Engineer: The target is a DUF1653 domain-containing protein from Eubacteriales, possibly a single domain of it, and the binder is a 65-residue minibinder.

Target: MRNGVYAVYKGKEYEAGRSVESNVIVLRSYNPNDVSKGFSLYKGIVYVKRVQRSELEEVYRISTFADYKGIKLRAMKEDRGKILLVGIVGDYRIFESLGMKMVDKGVYEKWVDKSDVTAIYEEKEPL

Starting binder: KLSVDDYFELLQMINDLLEPAKDKGVSREKAIEIIKEFLKEVDDLGEFFEEFLDMRAEFEEEFRQ

The two are predicted to dock like this:
């Protein structure tokens, strides 16, 4: 599932993060073949490339949602037929009535069976 | 301050970075150190990383044990 910022660089979509430097976007890849495209391995875990915003065809945020028992919730990951749902912003009594547990101040989570989810969809926000 | 969208972005980045680190045999503690250093390059997010992971790890451990 996708939840974060993405960018299209030379026809391919990458995970993206904003640098503290103005106009710099940090692209993330998990494909070693991207070394040939100027990505460098950061401390053994992720391939990164610093680019200017002007080099990117698109930059956007993707948010993944699920409809669970009539409530729209953020869907963060899927594992072995279950989906991790997260509720933030909203009526905490609704989250509690769904059997969700607080994991941070104002943040509720629950692993649910995928079969109990009536829709899963992405929303895209151009940046 | 930290928006709802920024919170979920941080959560997703942590999850996406922890998985490859585990596959490469990096300890959870070392992976968290590497991710913390990496995320300090992201505006306004790195300062919340340790508190976020402490709460999440404690909560996950409690329910899995």
């Amino acid at each position: 599932m996708r939840n974060g910022v993405y960018a299209v660089y030379k026809g391919k979509e990458y995970e993206a993060g904003r640098s503290v430097e103005s106009n710099v976007i940090v692209l993330r890849s998990y494909n070693p073949n991207d070394v040939s495209k100027g990505f460098s391995l950061y401390k053994g875990i992720v391939y990164v490339k610093r680019v200017q915003r002007s080099e990117l065809e698109e930059v956007y945020r993707i948010s993944t949602f699920a409809d669970y028992k009539g409530i729209k919730l953020r869907a963060m990951k899927e594992d072995r037929g279950k989906i991790l749902l997260v509720g933030i912003v909203g009526d905490y009594r609704i989250f509690e009535s769904l059997g969700m547990k607080m994991v941070d101040k104002g943040v509720y989570e629950k692993w649910v069976d995928k079969s109990d989810v009536t829709a899963i969809y992405e929303e895209k926000e151009p940046l | 301050k930290l928006s709802v969208d920024d919170y979920f972005e941080l959560l997703q980045m942590i999850n996406d970075l922890l998985e490859p680190a585990k596959d490469k045999g990096v300890s959870r503690e070392k992976a968290i150190e590497i991710i913390k250093e990496f995320l300090k390059e992201v505006d306004d997010l790195g300062e919340f990383f340790e508190e976020f992971l402490d709460m999440r790890a404690e909560f996950e451990e409690e329910f899995r044990q």

How does it sit?

Analyst: Every structure and outcome here is a model's prediction, with no laboratory measurement behind it. Binder helix 1 lies across the target's strands, with F8 against target R74, M76, V86 and I88, E9 paired with target R61, and Q12 hydrogen-bonded to target N3. On helix 2, F38 rests against target V26, R28, Y42 and V48. Helix 4 reaches target M102 to D104 and E109.

Engineer: The first trial is D43S+A57N, in the loop after helix 2 and on helix 4. What happens?

Analyst: It is predicted to improve binding and becomes the incumbent. Binder residue 43 only grazes target R18 and V20 either way, and 57 has no stable partner. Nearby, binder F38 gains target V46 and binder V42 gains target V26, though other contacts disappear. The edited residues' own contacts don't explain the gain.

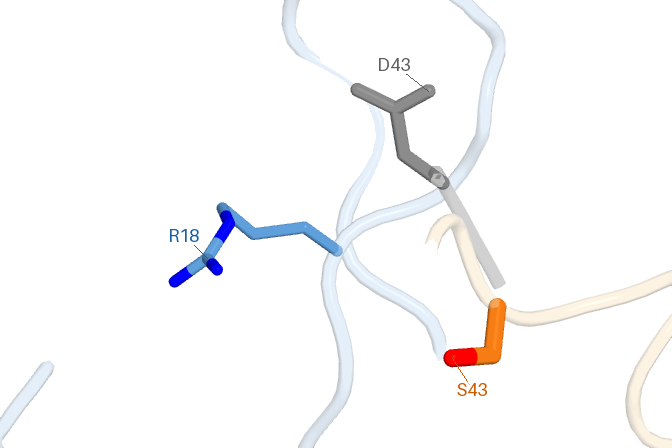
D43S near target R18, with the old binder laid onto the new pose, the old side chain gray, the new one orange and target residues blue. Throughout, dashed lines are the polar contacts of just the one model drawn; the text follows the consensus of the predictions, so the two can differ.

Engineer: What about M55K+R56G, both on helix 4?

Analyst: The pair is predicted to be neutral, so the incumbent stays. Binder K55 keeps methionine's contact with target D104 and adds a salt bridge to it, while G56 gives up arginine's bridge to target E109. One ion pair may simply offset the other.

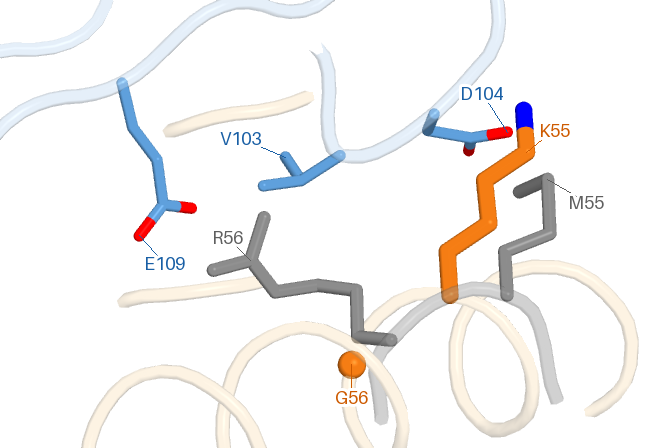
M55K+R56G with target V103, D104 and E109.

Engineer: And F8A+Q12I on helix 1?

Analyst: Predicted affinity is far lower. Where the binder's phenylalanine covers target R74, M76, V86 and I88, alanine reaches only M76. Isoleucine also turns to target M76, and cannot make glutamine's hydrogen bonds to target Y6 and the backbone of N3 and G4. Lost burial and lost polar bonds could both contribute.

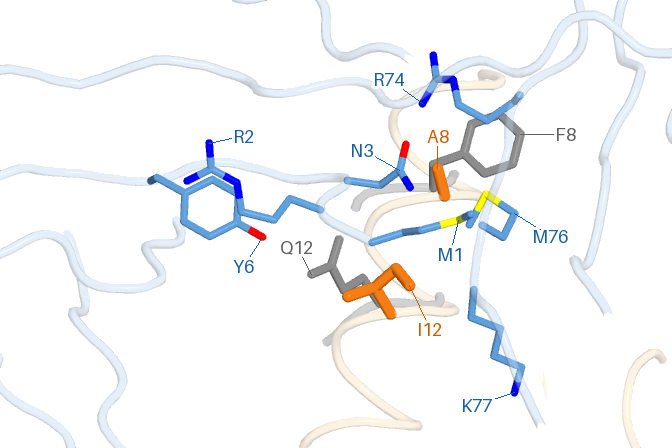
F8A+Q12I with target residues including N3, Y6, R74 and M76.

Engineer: Next is V4A+L53R+D54V+E61R, the first on helix 1 and the rest on helix 4.

Analyst: This scores above the incumbent and replaces it. Binder A4 gives up valine's packing against target I88 and just brushes target V89, and the helix 4 positions have no lasting contacts before or after. Elsewhere, binder I34 gains target Y42 and binder D44 gains target V20. The shift toward positive charge might matter, but the contacts offer no clear cause.

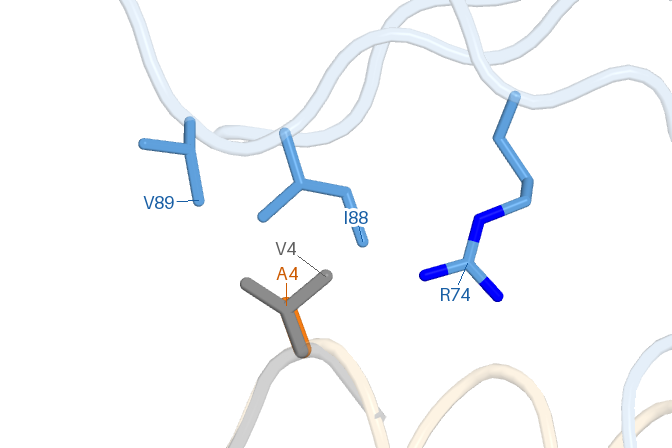
V4A with target R74, I88 and V89.

Engineer: How does D5W+L11I+Q12N+V42T fare, with V42T on helix 2 and the others on helix 1?

Analyst: It is predicted to bind far worse. Binder W5 lies against target F65 and R74, but loses aspartate's salt bridge to R74 and its contact with target R61. Binder I11, N12 and T42 keep their partners, target M76, N3 and V26 respectively. The missing charge pair is a plausible cause, though not an isolated one.

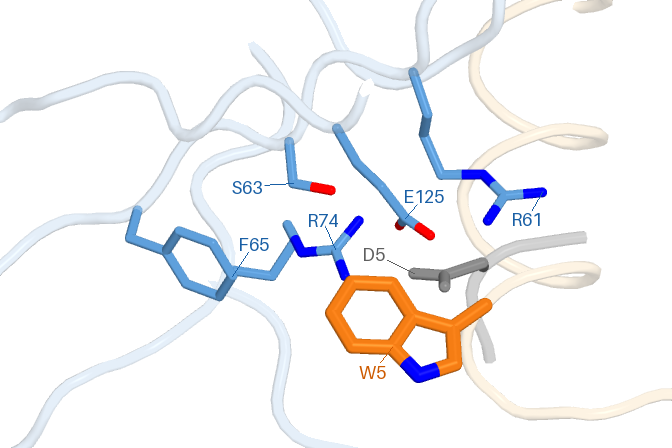
D5W with target residues including R61, F65, R74 and E125.

Engineer: Take M13L+F38Y+D44E+M55F, spread over helix 1, helix 2, the following loop and helix 4.

Analyst: Predicted affinity is about the same, and the incumbent holds. Binder L13 still meets target R28, and E44 keeps the salt bridge and backbone bond to target R18 while losing target V20. Binder Y38 gains a hydrogen bond to target R28 but leaves target V48, and F55 sits more firmly on target D104. These look like even trades.

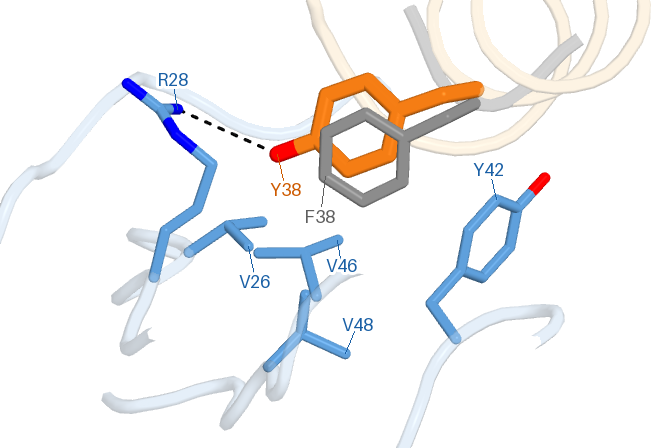
F38Y with target V26, R28, Y42, V46 and V48.

Engineer: What does D16I+R56K do, on helices 1 and 4?

Analyst: It is predicted to impair binding. Binder I16 removes a like-charge pairing with target E15 and moves to target Y30. However, K56 keeps neither arginine's bridge to target E109 nor its backbone bond to target D104, and binder Q12 loses its bond to the target N3 backbone. Those losses may outweigh any relief from repulsion.

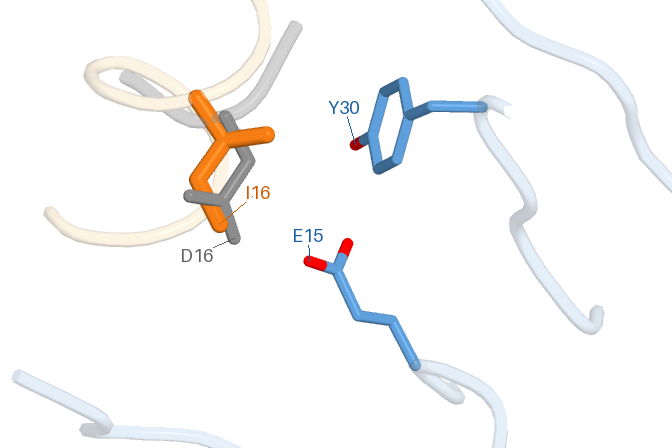
D16I with target E15 and Y30.

Engineer: Now Q12H+A21V on helix 1, together with E37Q+F38W on helix 2.

Analyst: That combination scores far below the incumbent. The model cannot place it reliably, so its new contacts are unknown. In the incumbent, Q12 bonds to target N3, A21 skims target I45, E37 pairs with target K43, and F38 fits against target R28, Y42 and V48. Bulkier rings might not fit at 12 or 38, but that is conjecture.

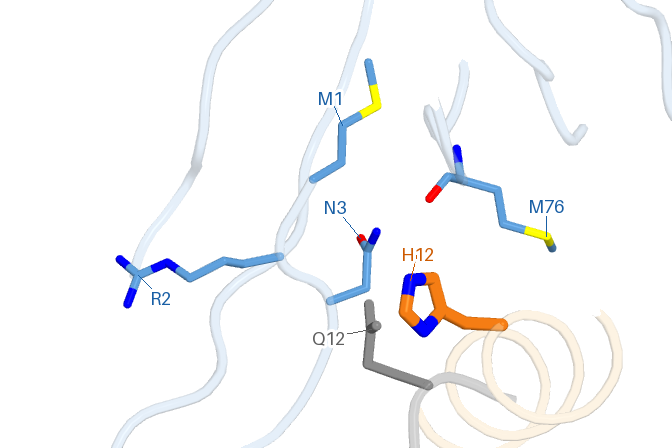
Q12H with target M1, R2, N3 and M76.

Engineer: And L11F+E37D, on helices 1 and 2?

Analyst: This is predicted to be beneficial, and it is the new incumbent. Binder F11 keeps leucine's contact with target M76 and extends to target K77, whose long aliphatic stem suits a ring. The shorter D37 loses the bridge to target K43 and only grazes target Y42. Binder N15 now hydrogen-bonds to target K77, while binder F52 and R53 engage target D104. Broader packing here is the likelier explanation, although neither edit appears alone.

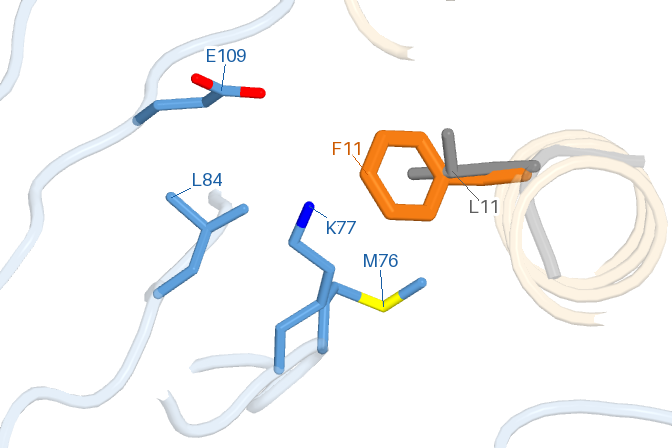
L11F with target M76, K77, L84 and E109.

Engineer: What about D16Q+D37V+S43D+E58R, on helix 1, helix 2, the following loop and helix 4?

Analyst: The set is predicted to be deleterious. Binder Q16 loosens from target E15, and V37 remains marginal. D43 gains contact with target G17 and a bridge to target R28, while R58 exchanges glutamate's bridge to target K77 for one to target E109. Binder N15 also loses target K77, and L17 loses target Y30. The new ion pairs apparently don't cover those costs.

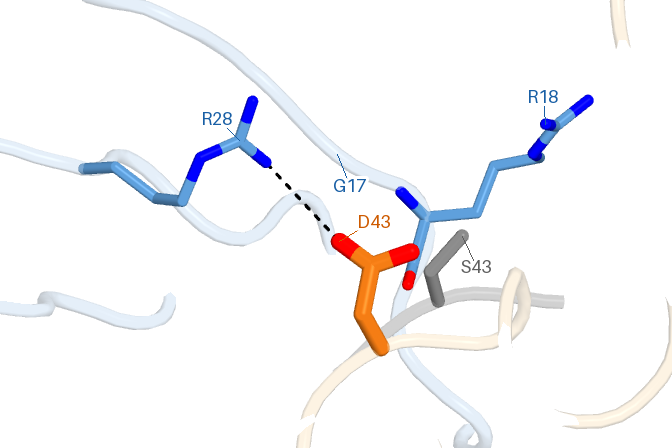
S43D with target G17, R18 and R28.

Engineer: Then E41L+V54Y, on helices 2 and 4.

Analyst: Predicted affinity is lower. Binder L41 touches target Y42 and bonds to target R50 through its backbone, but forfeits glutamate's salt bridge to R50. In this incumbent, V54 nestles against target V103 and D104, with a backbone bond to D104. Tyrosine keeps V103 but trades D104 for a hydrogen bond to target E109, and binder F52 loses D104 too. The larger ring may unseat this stretch.

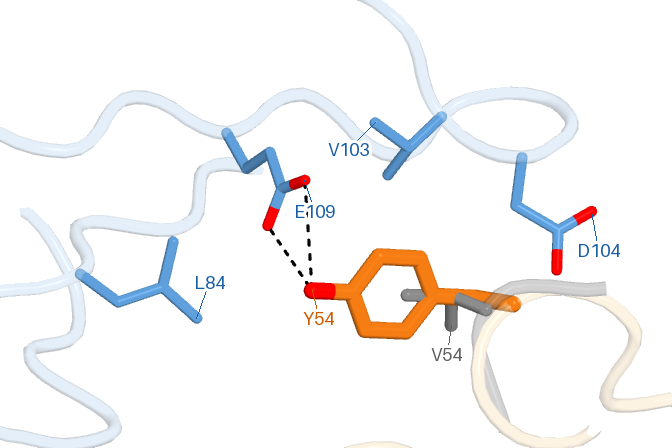
V54Y with target L84, V103, D104 and E109.

Engineer: How about F8D+D16R, both on helix 1?

Analyst: It is predicted to bind worse, despite new salt bridges from binder D8 to target R74 and from binder R16 to target E15. Aspartate still touches target M76 but abandons target V86 and I88. As with alanine, the likely lesson is that this patch prefers a large hydrophobic side chain.

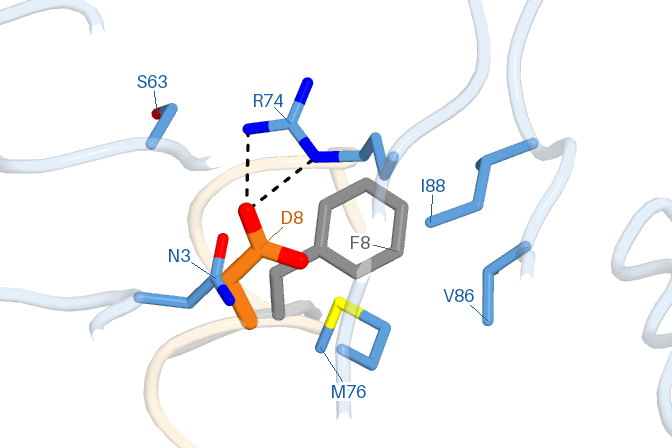
F8D with target residues including R74, M76, V86 and I88.

Engineer: Next comes F11R+A21E on helix 1, with D37E on helix 2 and L45W in the following loop.

Analyst: It is predicted to impair binding severely, and no trustworthy pose emerges. In the incumbent, A21 and D37 make only glancing contact and L45 has no regular partner, whereas F11 covers target M76 and K77. Arginine there would put positive charge beside that lysine, a possible cause among several.

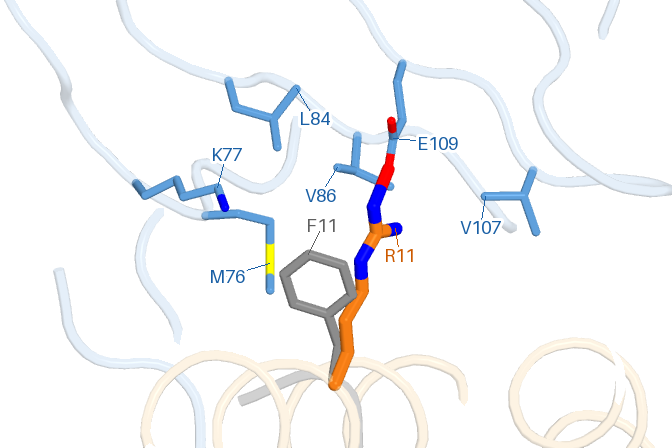
F11R with target residues including M76, K77 and L84.

Engineer: What happens with F38L+V54N, on helices 2 and 4?

Analyst: The variant scores below the incumbent. Binder L38 holds target Y42 and V46 but no longer reaches target R28 or V48. The polar N54 loses valine's hold on target V103 and D104, and binder F52 leaves D104 as well. Both edits reduce nonpolar packing, so either could be responsible.

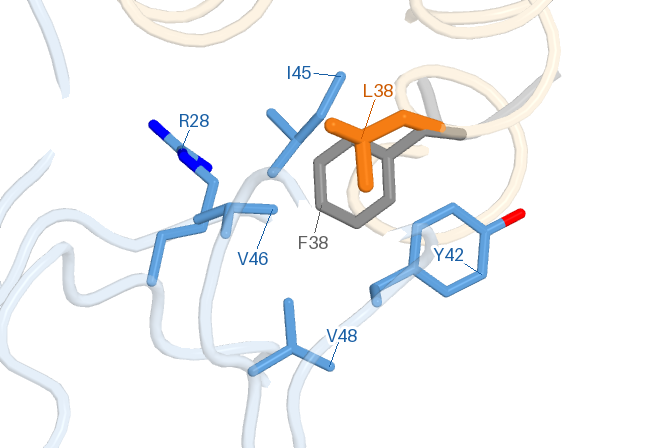
F38L with target R28, Y42, I45, V46 and V48.

Engineer: And the conservative pair D16N+D44E, on helix 1 and in the loop after helix 2?

Analyst: It is predicted to be deleterious. Binder N16 replaces the repulsion from target E15 with a hydrogen bond, and E44 keeps aspartate's interactions with target R18, so local contacts don't account for it. Farther away, binder N15 loses target K77, and binder F52 and R53 lose target D104.

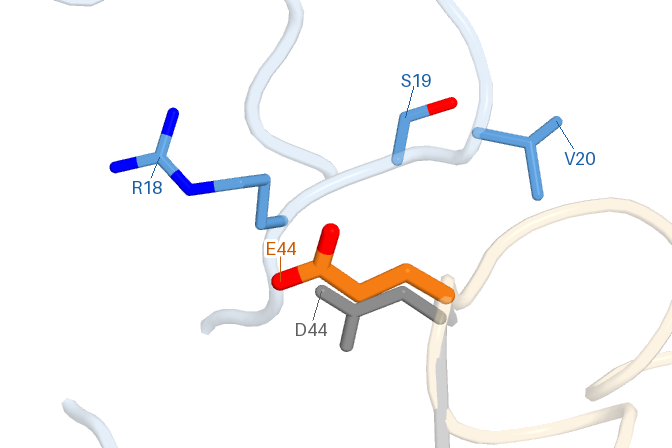
D44E with target R18, S19 and V20.

Engineer: What of E9Y+L17R on helix 1?

Analyst: Predicted affinity is much lower, and the placement is too uncertain to read. The incumbent's E9 lies against target G4 and V5 and pairs with target R61, while its L17 meets target Y30 and V46. Tyrosine cannot form that salt bridge, and arginine would bring charge to a nonpolar patch. Either might disrupt docking.

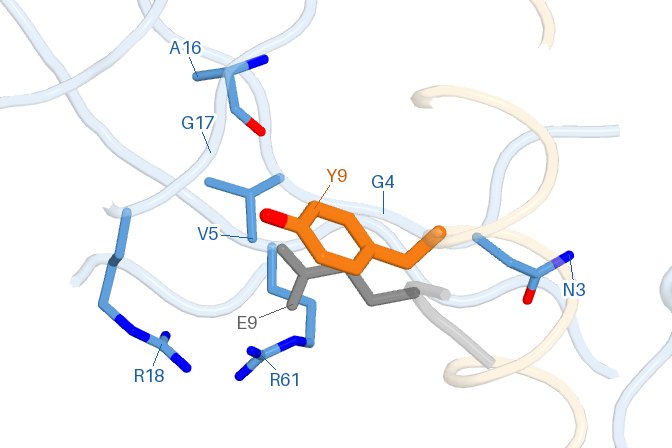
E9Y, with the variant laid onto the earlier design's pose, beside target residues including G4, V5 and R61.

Engineer: And E9S+Q12L, also on helix 1?

Analyst: It is predicted to bind far worse, again without a dependable pose. Serine lacks the charge to pair with target R61, and leucine's side chain cannot hydrogen-bond to target N3. Removing these neighbouring polar anchors together may leave the helix without a defined register.

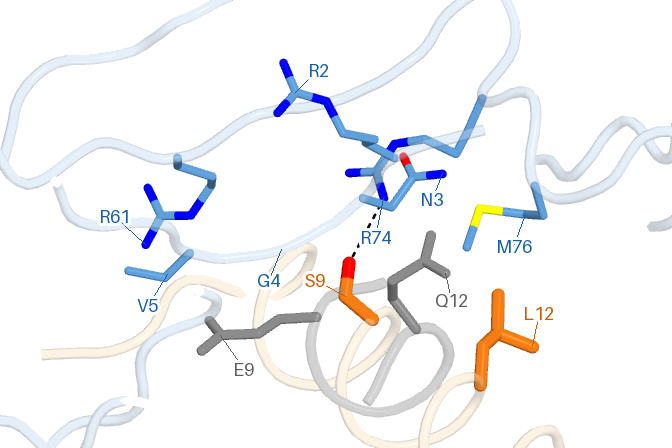
E9S+Q12L with target residues including N3, G4, V5 and R61.

Engineer: Which design comes out best overall?

Analyst: The incumbent carrying V4A+L11F+E37D+D43S+L53R+D54V+A57N+E61R. It is predicted to bind far better than the start, with a confidently modelled interface.

Final binder: KLSADDYFELFQMINDLLEPAKDKGVSREKAIEIIKDFLKEVSDLGEFFEEFRVMRNEFEREFRQ

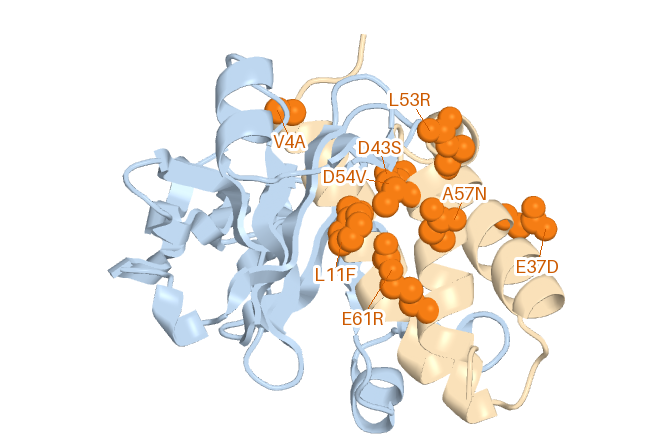
The whole final complex, with the target pale blue, the binder pale orange and side chains that differ from the start as orange spheres.

Engineer: So what does this target want from a binder?

Analyst: Every trial combines edits, so preferences at single positions are inferences. On binder helix 1, the predictions favor phenylalanine at 8 for target M76, V86 and I88, another at 11 for target M76 and K77, and a hydrophobe at 17 for target Y30 and V46. They favor acids at 5 and 9 for target R74 and R61, and glutamine at 12 for target N3. Every variant that replaces Q12 scores far lower.

Beyond that helix, they favor phenylalanine or perhaps tyrosine at binder position 38, acids at 41 and 44 for target R50 and R18, and a compact hydrophobe at 54 against target V103 and D104. Binder N15 and E58 supply polar partners for target K77.

They disfavor shrinking the aromatics, putting charge on the hydrophobic anchors, and trading packing for extra salt bridges. Even the apparent repulsion between binder D16 and target E15 is no easy gain, since every variant that removes it is predicted to bind worse.